Q: The target is a bacterial VapC family toxin from a type II toxin-antitoxin system.

Target sequence: MSSREATGLVLLDTHTWIWLMEGLADRLGTSTRRLIDEAARMASVRVSAMSIWEIAMLESRGRITLSLDCRAWIRRALTAPGLQLQPLTPDIAIESTRLPGDPGRDPVDRILLATARLSGGTLVTQDDRLLDYAATGRLRAVPCTPRG

Starting minibinder: GEEFLEKLQRIVRESPELGEIFRRGVNFIMFMFGFAMEEKKKRFEEAFKEGRVEEVKEFIKDPNFKETFRDLLKKIARKDPSLTEEEVEEFLN

A model of the two together, with the target as the first chain:
Amino acid sequence: MSSREATGLVLLDTHTWIWLMEGLADRLGTSTRRLIDEAARMASVRVSAMSIWEIAMLESRGRITLSLDCRAWIRRALTAPGLQLQPLTPDIAIESTRLPGDPGRDPVDRILLATARLSGGTLVTQDDRLLDYAATGRLRAVPCTPRG
Amino acid sequence: GEEFLEKLQRIVRESPELGEIFRRGVNFIMFMFGFAMEEKKKRFEEAFKEGRVEEVKEFIKDPNFKETFRDLLKKIARKDPSLTEEEVEEFLN
């Protein structure tokens, strides 16, 4: 059992990061935005290095459109106040292969789950699979908007 | 000056794709100002919509606004030949 003392850290998944940066307010509910804002005041918002890869891959395949060219978008987004890059550390990489329960097979999902578990933070995501996994008590997670 | 802003207004108004890119890019820039972005966003959008060049240029004095706005305008210029990167640089400088 990893040390999972609750912290004020908030980890954004890839789509949540895009929605936050580009002001897609319909995608972020009031309580979730307040959680993110509070964490940002404490320099405690994190984005995974795997989200950078995922954004670049989705953009290169035409699956998303960004308001800036991809390299500029990433460079600028990483300078947002209160947000810091969470690197893929050895501990996170190893934990992602040993997640308890049924976390699924997606490597980015596993990295995000491992990151949130090891940091004691709260994962913000609209992915039902990640929210369902968290609901088994494996980590804290909140949806971007109410799920119903 | 005024001629550049009028061209940009036309592009944003007449191209749904570029209009969306511009709006989302402005939101991106305002997020970089932290948690007061709604007030600043409203003021910028009003100044832009009404062609108030001097007020738009006041926002550009902030280096973080200026640099990200440059990136946004260059993306728009690459997609619409009526706006050139030279014109973008002239407006920003």

A: Every structure and change in binding described here is predicted by computation, not measured.

Q: Consider N27H and M37A for the first trial. Do they raise, lower, or preserve binding?

A: They raise predicted binding, and both enter the running best. In the binder's helix 2, Asn27 hydrogen-bonds to the backbone of the target's Glu22 and touches Gly23. Histidine gives up that bond but lays its ring against both residues. In a binder loop, Met37 only grazes the target's Arg33, and alanine makes no lasting contact. Either substitution could be responsible.

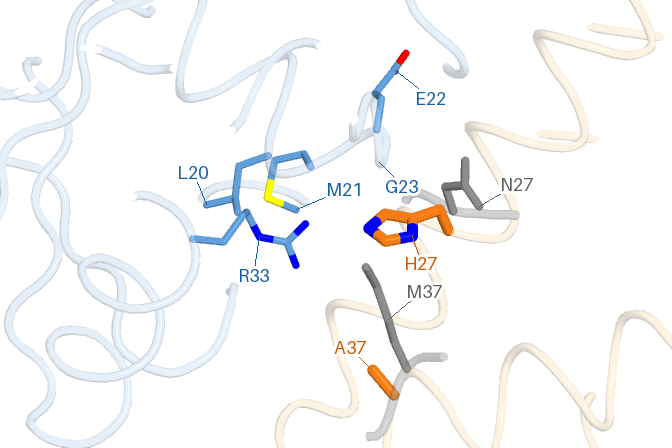
N27H and M37A near the target's Glu22, Gly23 and Arg33, with old side chains gray, new ones orange and target residues blue. Throughout, dashed lines are the polar contacts of just the one model drawn; the text counts only contacts that most of the models share.

Q: Are F28M and T68S likely to make the binder stickier?

A: No, it is predicted to be far less sticky, with no reliable bound arrangement. The binder's Phe28, in helix 2, nestles among the target's Met21, Leu68, Trp73, Arg76 and Ala77. Its Thr68, in helix 5, touches the target's Leu68 and hydrogen-bonds to Arg76. Losing a ring and a methyl group together may loosen this largely hydrophobic patch.

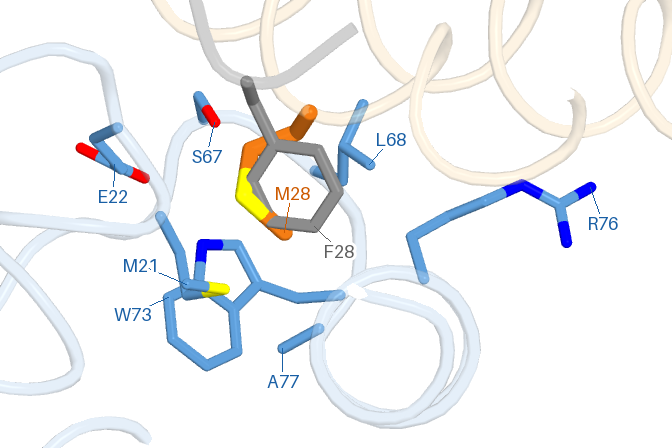
F28M among the target's Met21, Leu68, Trp73 and Arg76.

Q: Assess whether the D71N, L72V variant is likely to gain or lose affinity.

A: It is likely to lose affinity, so both are dropped. In binder helix 5, Asp71 forms salt bridges with the target's Arg75 and Arg76, whereas neutral asparagine hydrogen-bonds to Asp69. Val72 still touches the target's Leu68, as leucine does. The lost charge or the shorter, branched side chain could be the cause.

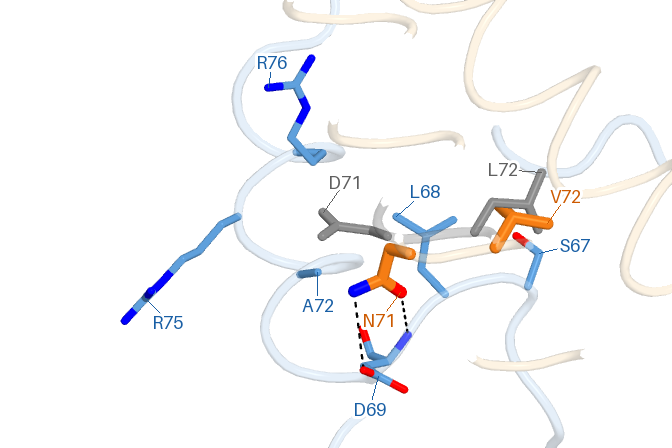
D71N and L72V beside the target's Leu68, Asp69, Arg75 and Arg76.

Q: Should T68S with R78Q be considered a gain-of-binding variant?

A: No, the predicted loss is large. In binder helix 5, Ser68 keeps the hydrogen bond to the target's Arg76 but loses threonine's snug fit against it and Leu68. Gln78 cannot replace arginine's salt bridge to the target's Asp69, and the binder's Lys75 also loses contacts.

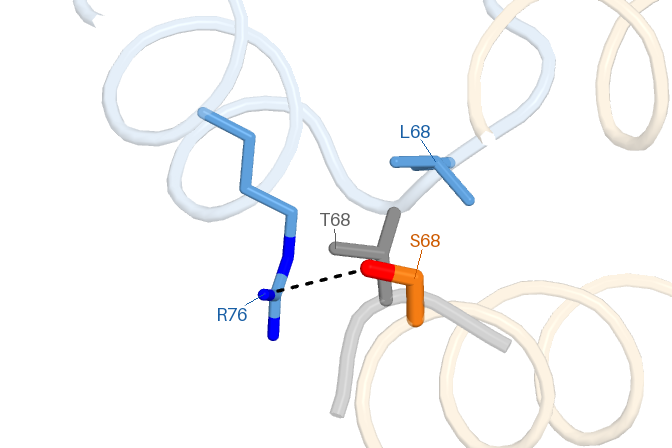
T68S beside the target's Leu68 and Arg76.

Q: Do G34T and E67Q raise, lower, or preserve binding?

A: They lower predicted binding. The binder's Gly34, in a loop, brushes the target's Pro81, and threonine there has no stable contact. Gln67, in helix 5, sits closer against the target's Arg76 than glutamate does. However, the binder's Phe31 and Met32 both leave the target's Ala80, perhaps because replacing a flexible glycine reshapes the nearby loop.

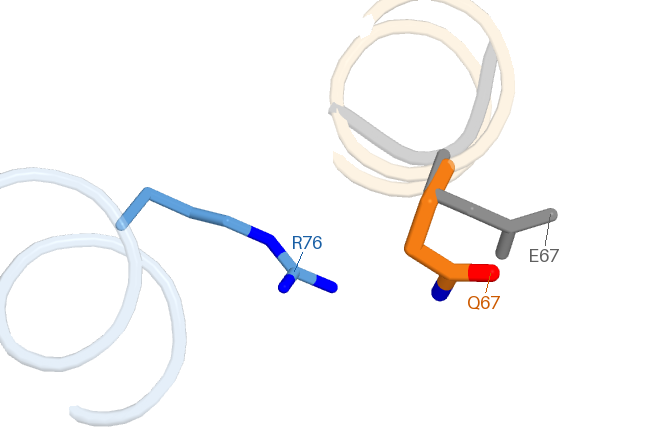
E67Q next to the target's Arg76.

Q: Is pairing F31L with D71N likely to make the binder stickier?

A: Yes, it is likely stickier, and both join the running best. In binder helix 2, Phe31 touches the target's Leu20, Met21 and Ala80, while leucine reaches only Met21. Asn71 again trades salt bridges for hydrogen bonds to the target's Asp69, and the binder's Glu67 now pairs with Arg76. The contacts do not clearly explain the gain, but D71N is evidently tolerable, which casts suspicion on L72V in the earlier trial.

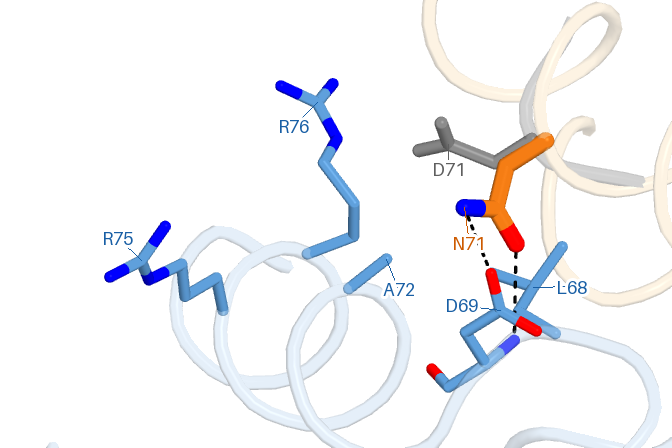
D71N near the target's Asp69, Arg75 and Arg76.

Q: Is the I29A, N71E variant likely to gain or lose affinity?

A: It is likely to gain affinity, and it becomes the running best. Binder position 29, in helix 2, has no persistent target contact either way. Glu71 gives up the hydrogen bonds to the target's Asp69, but lies against Leu68 and Ala72 and forms a salt bridge with Arg75. The binder's Phe35, in a loop, also settles onto the target's Leu20, Ile36 and Ala40. Both the charge pairing and the added hydrophobic burial plausibly help, though neither substitution is isolated.

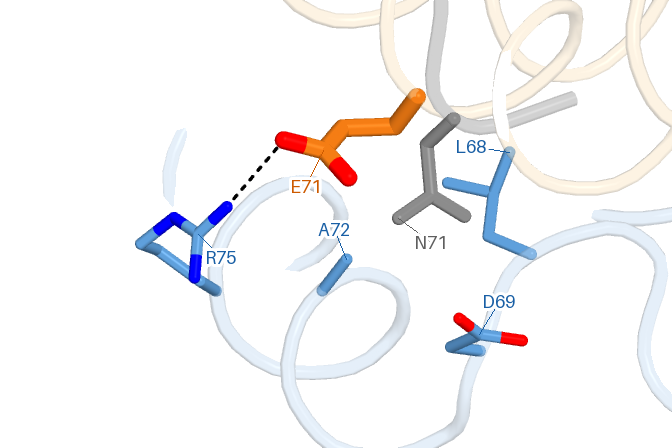
N71E among the target's Leu68, Asp69, Ala72 and Arg75.

Q: Does N64L with L72I count as a gain-of-binding variant?

A: No, it is predicted to lose a great deal. In binder helix 5, Leu64 loses asparagine's backbone hydrogen bond with the target's Arg76, although Ile72 makes firmer contact with Leu68. The binder's Thr68 also loses its bond to Arg76, and its Arg24 loses those to the target's Glu22 and Thr65. Like valine, isoleucine branches close to the backbone and may suit this helix poorly.

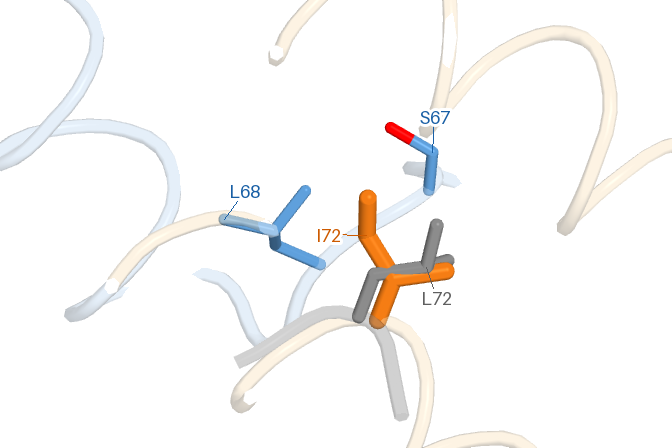
L72I beside the target's Ser67 and Leu68.

Q: Consider I21T and K75R. What happens to binding?

A: Predicted binding is about preserved, and the running best stays. Thr21, in binder helix 2, touches the target's Ser67 just as isoleucine does. Arg75, in binder helix 5, keeps lysine's hydrogen bond to the backbone of the target's Leu66 and its contact with Leu68. It adds a salt bridge to Asp69, with no evident net benefit.

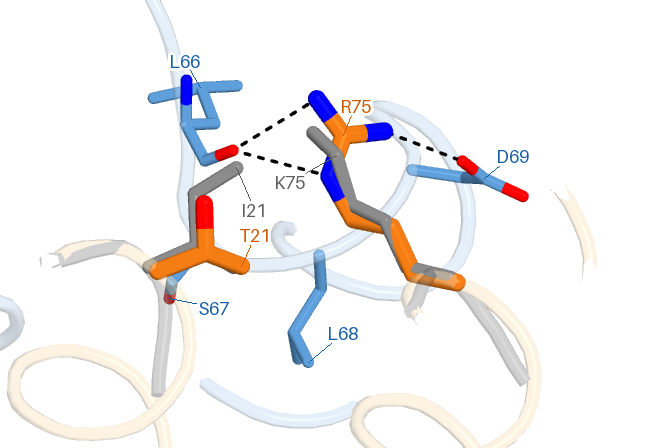
K75R and I21T near the target's Leu66, Ser67, Leu68 and Asp69.

Q: Would F28M and V88I make the binder stickier?

A: No, it is likely far less sticky. Binder position 88, in helix 6, stays off the interface. Met28 reaches most of phenylalanine's partners but misses the target's Leu68, while the binder's Met32 and Phe35 lose hold of Ala80. A flexible chain probably fills this site less well than a flat ring.

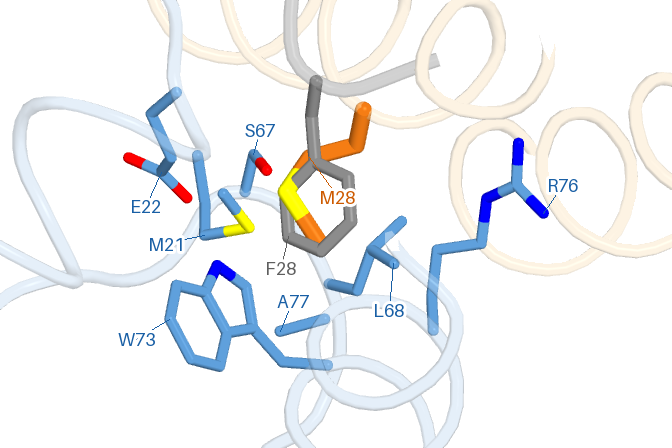
F28M with the target's Met21, Leu68, Trp73 and Ala77.

Q: Assess H27Y together with T68R. Is affinity gained or lost?

A: A large loss is predicted, and no dependable complex emerges. In the running best, His27 hydrogen-bonds to the backbone of the target's Leu20, and Thr68 bonds to the target's Arg76. Tyrosine may be too long for the first site, and arginine would put one positive charge beside another at the second.

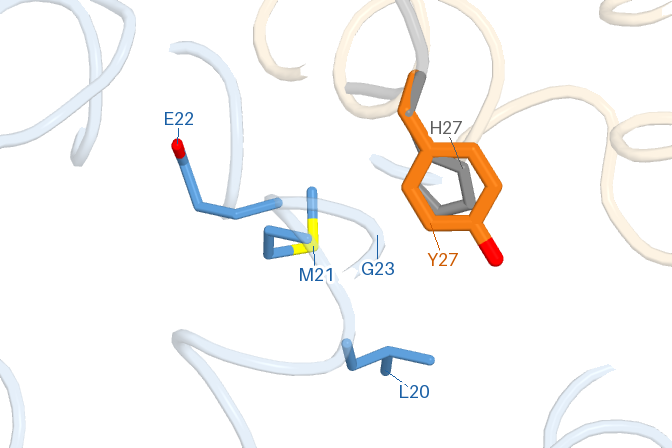
H27Y overlaid on the earlier design's pose, near the target's Leu20, Glu22 and Gly23.

Q: Should L31I with K75F be considered a gain-of-binding variant?

A: No, the prediction is roughly neutral, and neither is kept. The binder's Ile31 touches the target's Met21, as leucine does. Phe75 loses lysine's hydrogen bond to the target's Leu66 but spreads across Ser67, Leu68 and Asp69. That broader contact may offset the missing bond.

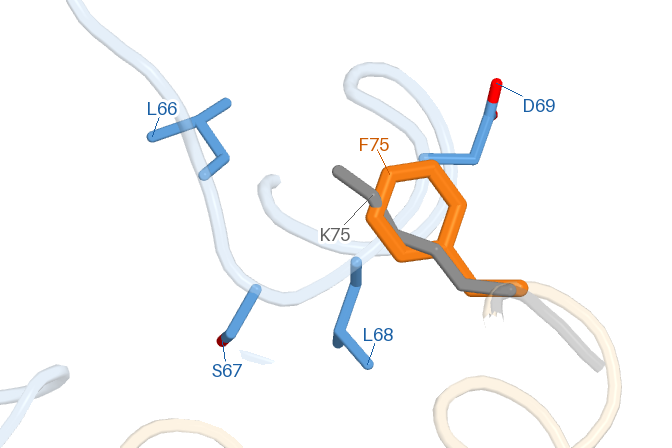
K75F along the target's Leu66, Ser67, Leu68 and Asp69.

Q: Do G25A and F28M raise, lower, or preserve binding?

A: They lower predicted binding sharply. In binder helix 2, Gly25 skims the target's Ser67, while alanine meets Leu68. Met28 again misses the target's Leu68, and the binder's Phe35 slips off Leu20 and Ile36. The same large loss with three different partners points strongly to F28M.

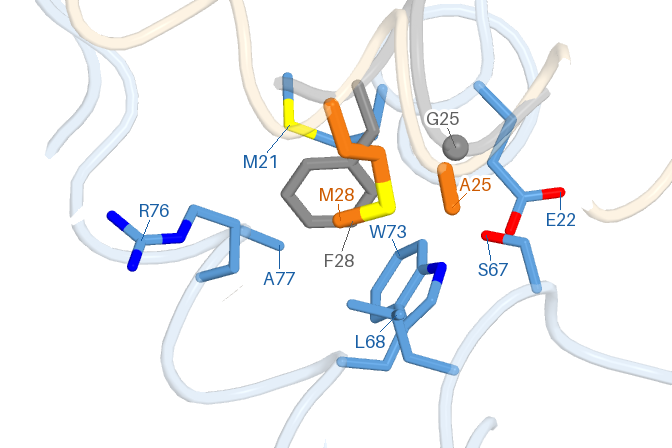
F28M and G25A near the target's Met21, Ser67, Leu68 and Trp73.

Q: Are F28Y and T68N likely to make the binder stickier?

A: No, it is predicted to be much less sticky, and its placement is uncertain. Tyrosine keeps the ring at binder position 28 but brings a hydroxyl into mostly nonpolar surroundings. Asparagine at binder position 68 may not reproduce threonine's fit against the target's Arg76. Both explanations are tentative.

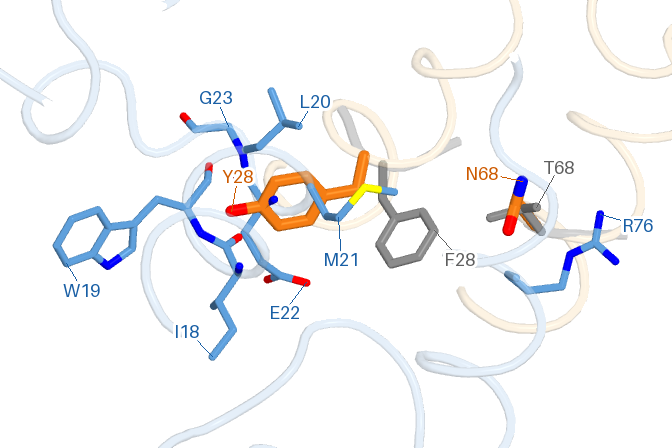
F28Y and T68N superimposed on the earlier design's pose, near the target's Trp19, Met21 and Arg76.

Q: Is the R24M, L31F variant likely to gain or lose affinity?

A: It is likely to lose affinity. In binder helix 2, Arg24 forms a salt bridge with the target's Glu22 and a hydrogen bond to the backbone of Thr65. Methionine makes neither, simply resting against Glu22 and Ser67. Phe31 regains the target's Leu20 and Ala80, but the binder's Phe35 loses Ala80 and Leu83, so the two rings may compete for space.

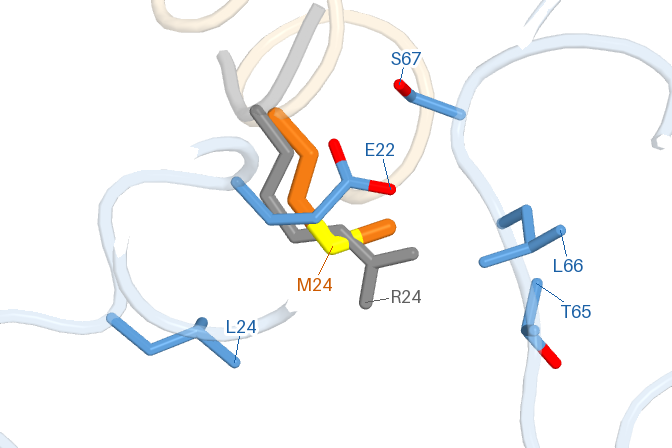
R24M beside the target's Glu22, Thr65 and Ser67.

Q: Does L31R with E71D qualify as a gain-of-binding variant?

A: No, it loses binding in the prediction. The binder's Arg31 adds a hydrogen bond to the backbone of the target's Leu20, but brings charge to the greasy surface around Met21. The shorter Asp71 pairs with the target's Arg76 instead of Arg75. The binder's Asn64 and Thr68 lose their hydrogen bonds with Arg76, which suggests a disturbed network.

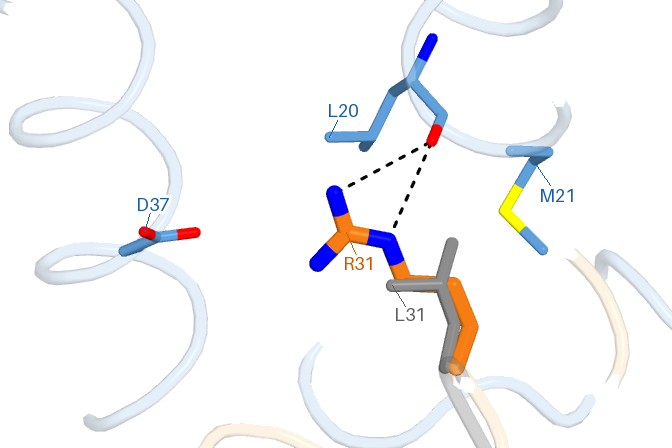
L31R near the target's Leu20, Met21 and Asp37.

Q: Consider F28W and A36Y. Which way does binding move?

A: Predicted binding falls steeply, with no trustworthy bound structure. Tryptophan may be too bulky for the space that the binder's Phe28 fills beside the target's Met21 and Trp73. Ala36, in a binder loop, lightly touches the target's Asp37, and tyrosine could cause crowding there too.

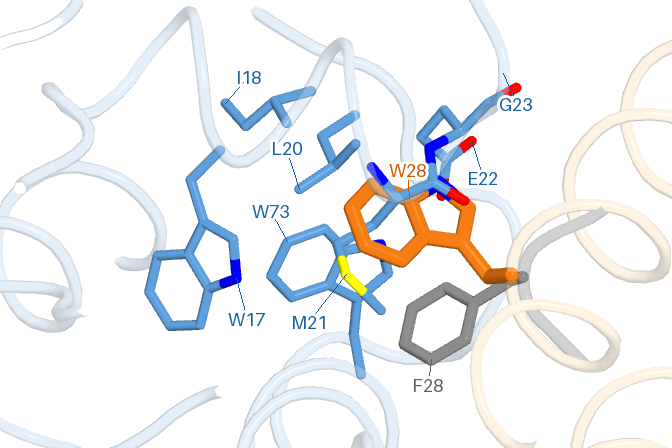
F28W placed on the earlier design's pose, near the target's Trp17, Met21 and Trp73.

Q: Would F35M and E67K make the binder stickier?

A: No, it is likely far less sticky, and the model cannot place it with confidence. The binder's Phe35 covers the target's Leu20, Ile36, Ala40, Ala80 and Leu83, a hydrophobic patch that methionine may fill poorly. Lysine at binder position 67 replaces a negative charge with a positive one near the target's Arg76, inviting repulsion.

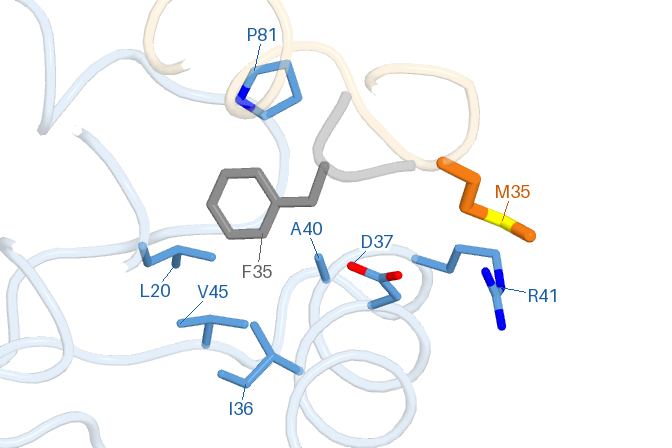
F35M overlaid on the earlier design's pose, near the target's Leu20, Ile36 and Ala40.

Q: Which design is best overall?

A: The one from the seventh trial, which carries N27H, I29A, F31L, M37A and D71E relative to the start. It is predicted to bind far better than the starting design, with a confidently modelled interface.

Final sequence: GEEFLEKLQRIVRESPELGEIFRRGVHFAMLMFGFAAEEKKKRFEEAFKEGRVEEVKEFIKDPNFKETFRELLKKIARKDPSLTEEEVEEFLN

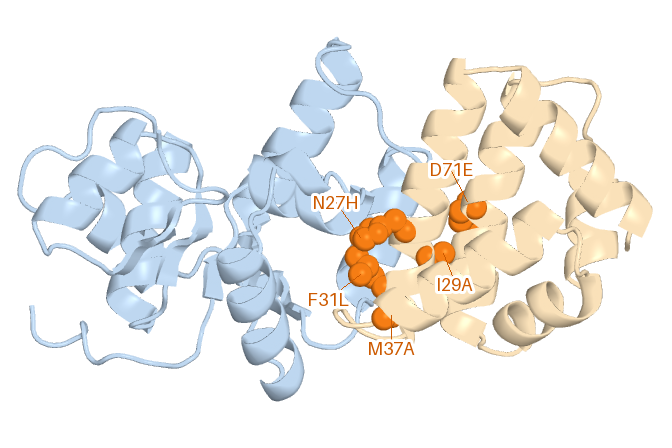
The whole final complex, with the target pale blue, the binder pale orange and side chains that differ from the start as orange spheres.

Q: What does this target want from a binder?

A: The predictions favor two phenylalanines on its hydrophobic surface: the binder's Phe28 against the target's Met21, Leu68 and Trp73, and its Phe35 against Leu20, Ile36 and Ala40. Between them, binder position 31 suits a medium aliphatic side chain such as leucine or isoleucine.

Around these, they favor complementary polar groups. The binder's Arg24 and Arg78 meet the target's Glu22 and Asp69, its Glu71 meets Arg75, and its His27 bonds to the backbone of Leu20. The binder's Asn64 and Thr68 hold the target's Arg76. Binder positions 21 and 75 appear more forgiving.

Substitutions came in pairs, so individual blame is inferred. The predictions most consistently disfavor replacing the binder's Phe28 or Thr68. They also argue against valine or isoleucine at binder position 72, losing the charge at 24 or 78, and placing positive side chains near the target's Arg76.